Scientist: The target is a nickel superoxide dismutase from a Gammaproteobacteria bacterium, with this sequence: MIDIKKIKAHCDIPCAIYDTMPAQYQALSVIRFLDLINEISNSLDDPENLAKLVRLIDQKEVHAVNAKNEITTIWGDYFKEPQISKYPEIHEITHSIMIAASKCKQSLDRQNGLDLLKNINQFSEIFWATKDMETELKTVPYEPKLEVVCPK

The starting nanobody, numbered straight along its chain, is: EVQLVESGGGLVQPGGSLRLSCAASGFTISSLATAWFRQAPGKEREGVSGISIYYGNTYYADSVKGRFTISSDNAKNTVYLQMNSLRPEDTAVYYCARGRRILRRPLAIEEFDYWGKGTLVTVSS

This is the structural model for those sequences.
Amino acid sequence: MIDIKKIKAHCDIPCAIYDTMPAQYQALSVIRFLDLINEISNSLDDPENLAKLVRLIDQKEVHAVNAKNEITTIWGDYFKEPQISKYPEIHEITHSIMIAASKCKQSLDRQNGLDLLKNINQFSEIFWATKDMETELKTVPYEPKLEVVCPK
Amino acid sequence: EVQLVESGGGLVQPGGSLRLSCAASGFTISSLATAWFRQAPGKEREGVSGISIYYGNTYYADSVKGRFTISSDNAKNTVYLQMNSLRPEDTAVYYCARGRRILRRPLAIEEFDYWGKGTLVTVSS
């Protein structure tokens, strides 16, 4: 009775490994690059610092895009009707992440990085709640030493 | 030890107002979500309103939207429920509860791990 073709289509299920830490890492990296940019902003007459600034801005923008991609994957692949019905705000939060990440690409304001991280942490809280996992806030042991949502 | 102490209940006429307070100790209200539930005689406990200060979100049950306002004073570690245009059907024991940093729709009792003892609100002529 089981069609091999239909079984193959149903077996196109992802590996079932989803985690919000990659997105949190990307947001932390954005904030770290913003801090490093600020540290050299008064020393740009040094050609080495000017070259460093260019690299820092490029990496900030790459990590902001990566944060969008990590969240889009989980939002698109993991969140289905059972999760969405409990937490319908997930769509609004995802959109807020996209907006905050775009602002991180377009400016050097550290607050945009903080907003990105906070929105991703809220996404993470919901993600773990849909898996019946409790969470805690942990301060990362590296700069920028900010809090991330972690499963217990 | 986590404690939640409700106050501000009492007898009020229909159309009147009350403000409930929930003083929290043993945790910081800005780090988790706090919600109000109520239980009328002979009825199931139901979610009324919730606030996640950390994420800046609020929730209101349809039956109280536009009449009730949840707020907080982080310095006093206290959550408030301003209840306006009170009706006889608002008569209940009101409970303050602590839960996760996010709020489920609708509020579900099992998402909250610490509860106050409640304060009685009676809306009657």

Colleague: The structures and the changes in binding all come from computation rather than measurement.

Scientist: True or false: R105→I, in the binder's CDR3, would cost it some predicted binding.

Colleague: True, binding is predicted to drop. R105 lies against the target's P88, and its backbone hydrogen-bonds to the backbone of the target's K86. Isoleucine keeps no lasting contact. Even the backbone bond goes, which suggests that the side chain helps position this stretch of the loop.

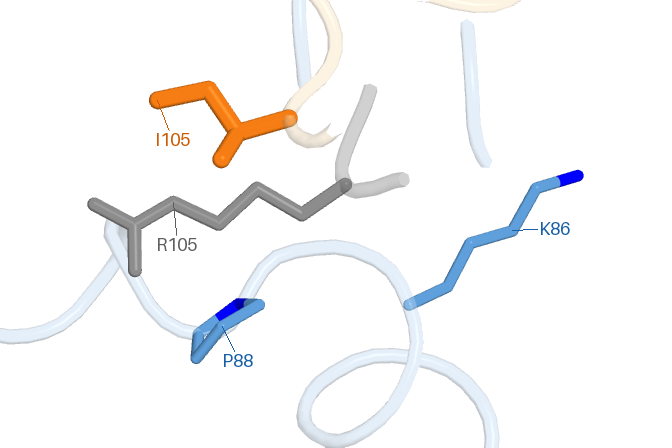
R105→I near the target's K86 and P88, with the old side chain gray, the new one orange and target residues blue. In every panel, a dashed line is a polar contact in that particular model; only those that persist from model to model count as bonds in the text.

Scientist: How does R104→Y, next door, look for binding?

Colleague: Very poor; predicted binding deteriorates sharply. R104 rests against the target's K86 and Y87, putting its positive charge close to the lysine's. Tyrosine would remove that repulsion, yet the variant cannot be placed reliably on the target. Perhaps the bulky ring is hard to accommodate here.

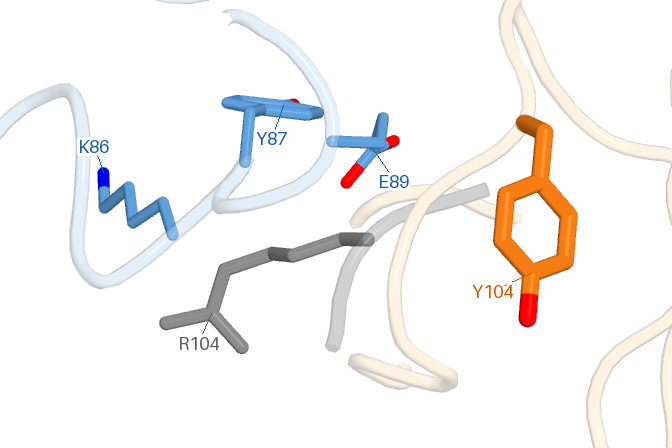
R104→Y laid onto the earlier design's pose, with the target's K86, Y87 and E89.

Scientist: Would Y54→D, in CDR2, be preferred over the working design for engaging the target?

Colleague: No, the working design, still the starting sequence, is predicted to bind better. Y54 sits against the target's K118 and L137 and hydrogen-bonds to K118 through its backbone. Aspartate keeps only the bond, and the binder's neighboring Y55 loses touch with K118 and N121. An acid near a lysine sounds attractive, but it seems a poor substitute for the ring's broad surface.

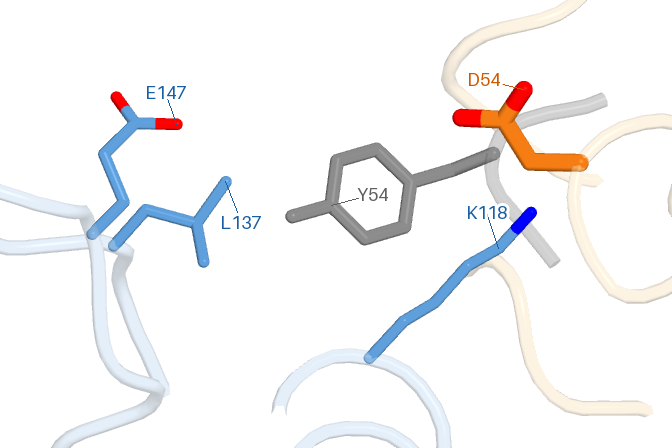
Y54→D with the target's K118, L137 and E147.

Scientist: Is predicted binding preserved, improved or reduced following R105→D?

Colleague: Greatly reduced. Where arginine met the target's K86 and P88, aspartate leaves no dependable binding arrangement at all. The same target helix carries E89 and E92, so a negative charge may be repelled. That would fit aspartate faring worse than neutral isoleucine.

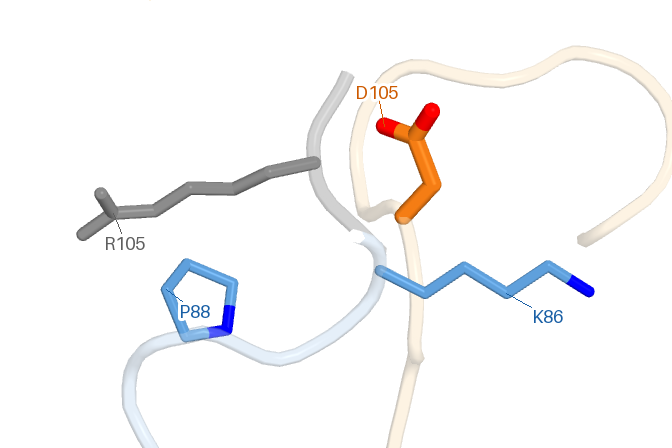
R105→D laid onto the earlier design's pose, with the target's K86 and P88.

Scientist: True or false: R101→Q, in CDR3, would weaken the modelled binding.

Colleague: True, and by a large margin. R101 forms a salt bridge with the target's helical E125 and lies against both that residue and L137 on a strand. Glutamine can hydrogen-bond, but it is shorter and uncharged, and the variant has no trustworthy placement. The arginine looks like an anchor.

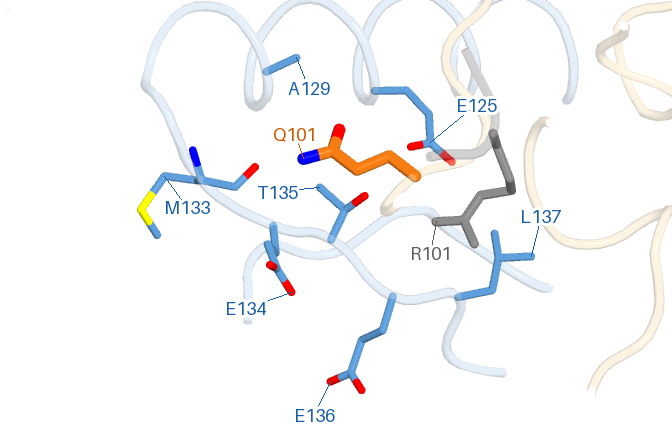
R101→Q laid onto the earlier design's pose, with target residues including E125, T135 and L137.

Scientist: And how does R101→E look?

Colleague: Very poor too, with much weaker binding expected. Glutamate puts a negative charge where arginine paired with the target's E125, and no convincing complex emerges. Repulsion could contribute, though neutral glutamine already shows that losing the arginine is enough.

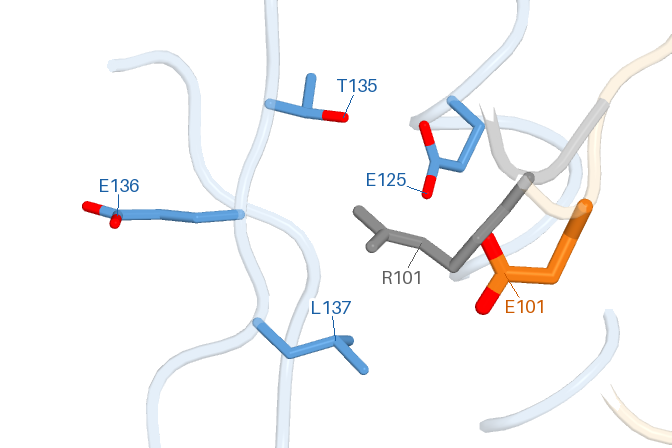
R101→E with the target's E125, T135, E136 and L137.

Scientist: Would L32→Y, in CDR1, be preferred over the working design?

Colleague: No; neither is predicted to bind appreciably better. Neither leucine nor tyrosine stays in contact with the target, so the larger side chain apparently has nothing to grip. The binder's Y55 loses its hydrogen bond to the target's E125, with little overall effect. The working design keeps L32.

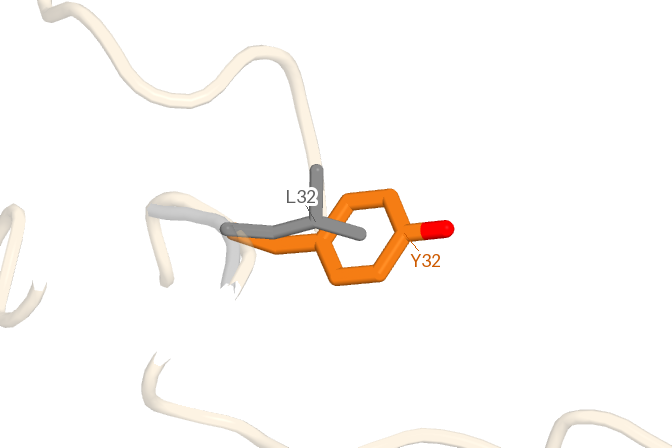
L32→Y, with no target residue close enough to be drawn.

Scientist: Following Y54→V, is predicted binding preserved, improved or reduced?

Colleague: Reduced, severely. With valine replacing the ring that covered the target's K118 and L137, the binder's position becomes uncertain. Being hydrophobic is evidently not enough. Both valine and aspartate lack tyrosine's reach, although the contacts don't explain why valine does worse.

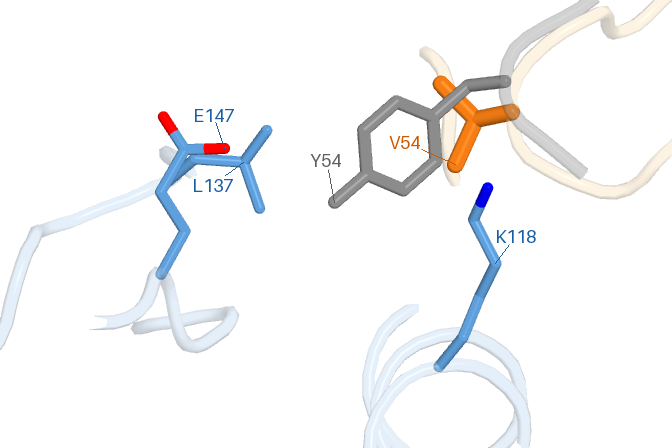
Y54→V laid onto the earlier design's pose, with the target's K118, L137 and E147.

Scientist: True or false: I102→L, in CDR3, would cost some predicted binding.

Colleague: True, binding is lost in the model. I102 nestles among the target's Y87, on a loop, and E125 and I126, on a helix. Leucine keeps only E125. New contacts appear, including a salt bridge from the binder's R100 to the target's E134, but others go, including the hydrogen bond from the binder's N57 to Q122. Since the two side chains are isomers, shape probably matters here.

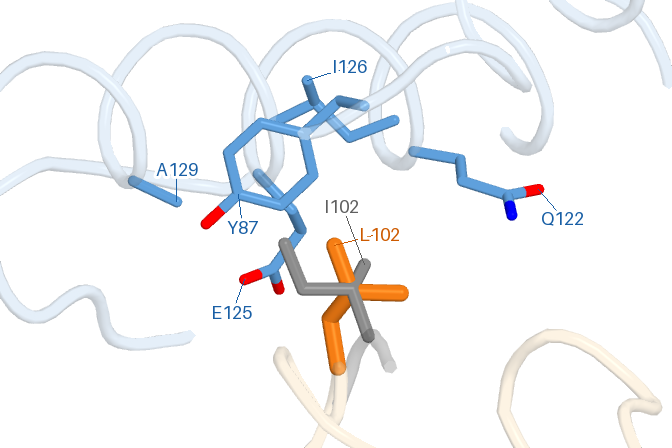
I102→L with the target's Y87, Q122, E125, I126 and A129.

Scientist: How does I102→F look for binding?

Colleague: Promising: predicted binding improves. Phenylalanine keeps the contacts with the target's Y87, E125 and I126 and also reaches A129. The flat ring seems to fill this largely hydrophobic patch better than either branched side chain. It wins even though the binder's R100 gives up A129 and R105 leaves K86 and P88. F102 joins the working design.

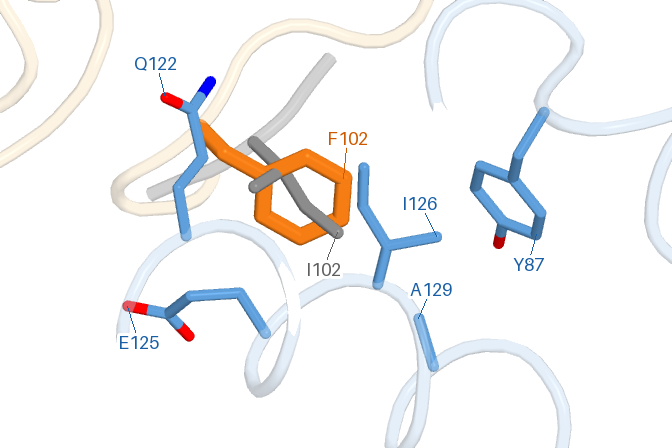
I102→F with the target's Y87, Q122, E125, I126 and A129.

Scientist: Would Y55→S, in CDR2, be preferred over that working design?

Colleague: No, the working design is expected to bind far better. Y55 stretches along the target helix, touching K118, N121, Q122 and E125, and hydrogen-bonds to E125. Serine also has a hydroxyl, but presumably cannot deliver it so far or cover that surface. The variant finds no credible seat on the target.

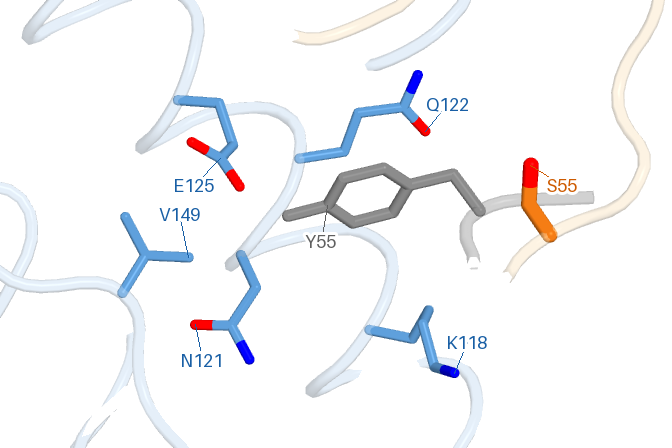
Y55→S laid onto the earlier design's pose, with the target's K118, N121, Q122, E125 and V149.

Scientist: What about Y55→V: is predicted binding preserved, improved or reduced?

Colleague: Reduced, though less than with serine. Valine touches the target's Q122 and bonds to K118 through its backbone, but misses E125. The binder shifts, bringing its Y54 to the target's N121 and its F102 to V149, while losing the R101 salt bridge and the N57 hydrogen bond. Tyrosine may therefore help keep the other contacts aligned.

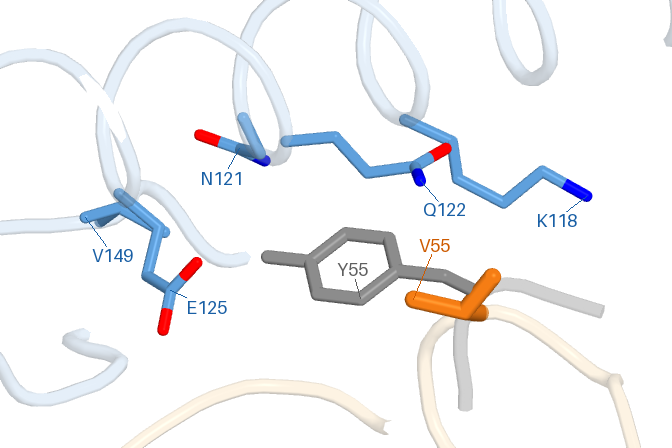
Y55→V with the target's K118, N121, Q122, E125 and V149.

Scientist: True or false: L103→M, in CDR3, would lower predicted binding.

Colleague: True, it falls. L103 only grazes the target's E89, and methionine makes no lasting contact. The losses lie elsewhere: the binder's Y54, R101 and R104 stop resting against K118, E125 and K86, respectively. Leucine may support the loop's shape in a way that flexible methionine does not.

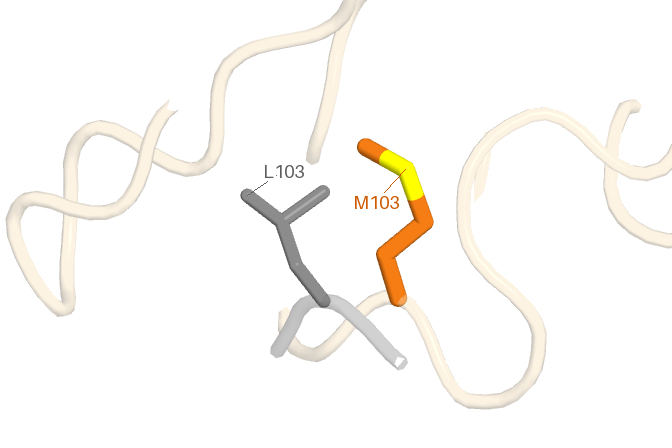
L103→M, with no target residue close enough to be drawn.

Scientist: How does R105→W look?

Colleague: Poor; modelled binding deteriorates. In the working design, with F102 present, R105 forms a salt bridge with the target's E92. Tryptophan cannot replace it and holds no contact of its own, while the binder's Y54 trades K118 for a hydrogen bond to N121. Taken with isoleucine and aspartate, this suggests that a long, positive side chain suits this acidic helix.

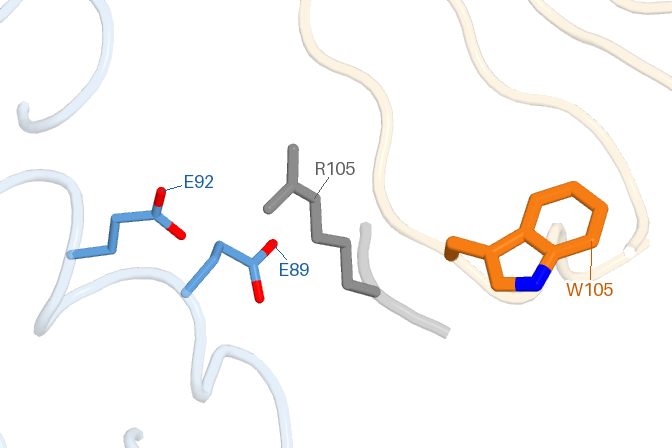
R105→W with the target's E89 and E92.

Scientist: Would R101→K be preferred over the working design?

Colleague: No, the working design is predicted to bind far better. Here R101 hydrogen-bonds to the target's T135, besides pairing with E125 and touching L137. Lysine keeps the charge, yet yields no reliable complex. The site probably needs arginine's reach and its flat guanidinium group, which can donate hydrogen bonds in several directions.

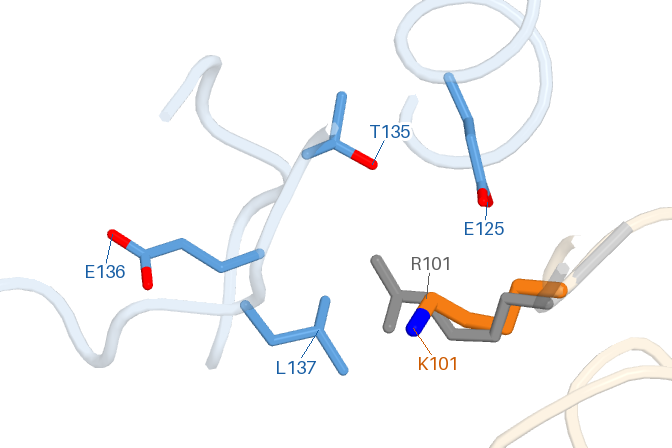
R101→K with the target's E125, T135, E136 and L137.

Scientist: Is predicted binding preserved, improved or reduced following E111→D, in CDR3?

Colleague: Improved. E111 just brushes the target's Y87, and the shorter aspartate has no consistent contact in this variant, so the contacts don't explain the gain. D111 is carried into the working design alongside F102.

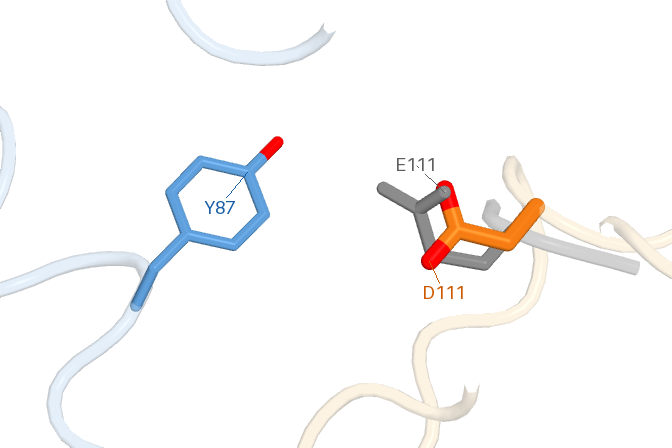
E111→D with the target's Y87.

Scientist: True or false: R104→P would cost the binder some predicted binding.

Colleague: False; it is predicted to gain. Proline keeps the contact with the target's Y87 and removes the positive charge beside K86. The binder's R105 gains a backbone hydrogen bond to E89, and its P106 settles against P88. Tyrosine also removed the charge, in the starting design, and fared badly, so proline's compactness and constrained backbone probably matter too. P104 is kept.

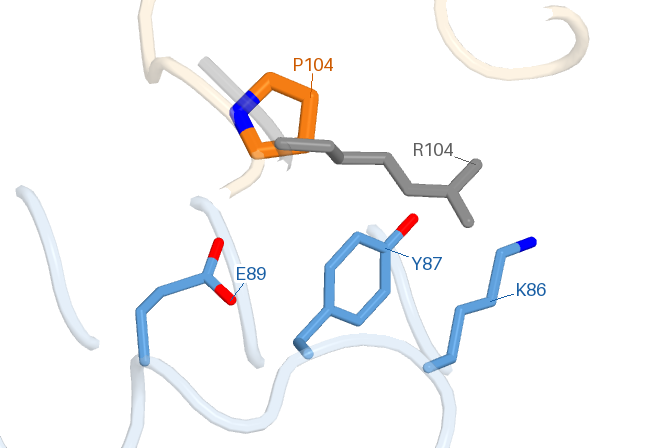
R104→P with the target's K86, Y87 and E89.

Scientist: Which design comes out best overall?

Colleague: The one combining I102→F, E111→D and R104→P. It is predicted to bind far better than the start, with a confidently modelled interface in which its D111 now hydrogen-bonds to the target's Y87. Its sequence is: EVQLVESGGGLVQPGGSLRLSCAASGFTISSLATAWFRQAPGKEREGVSGISIYYGNTYYADSVKGRFTISSDNAKNTVYLQMNSLRPEDTAVYYCARGRRFLPRPLAIEDFDYWGKGTLVTVSS

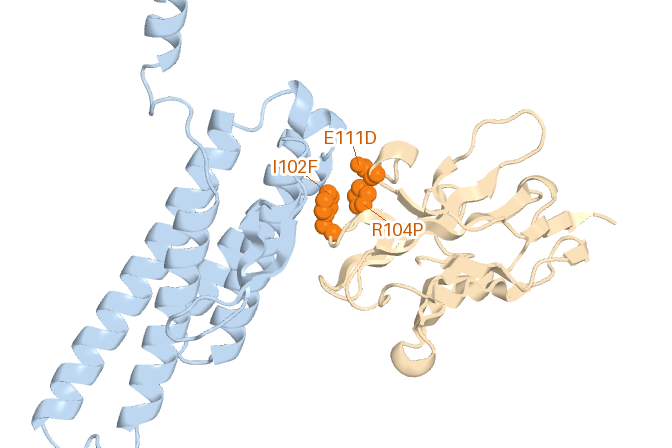
The whole final complex, with the target pale blue, the binder pale orange and the side chains that differ from the start as orange spheres.

Scientist: So what does this target want from a binder?

Colleague: The predictions favor aromatic cover along the target helix from K118 to A129. In CDR2, that means tyrosine at 54, against K118 and L137, and tyrosine at 55, reaching E125, with N57 bonding to Q122. In CDR3, they favor arginine at 101 to pair with E125, and phenylalanine at 102 to fill the patch between Y87, I126 and A129.

Around the target's Y87 to E92, they favor compact proline at binder position 104 and arginine at 105, facing the acidic residues. Leucine at 103 and aspartate at 111 are also preferred, for less clear reasons.

They argue against small replacements for either tyrosine, leucine at 102, tyrosine at 104, and an acid or a hydrophobic side chain at 105. At 101, even lysine is predicted to be a poor stand-in for arginine.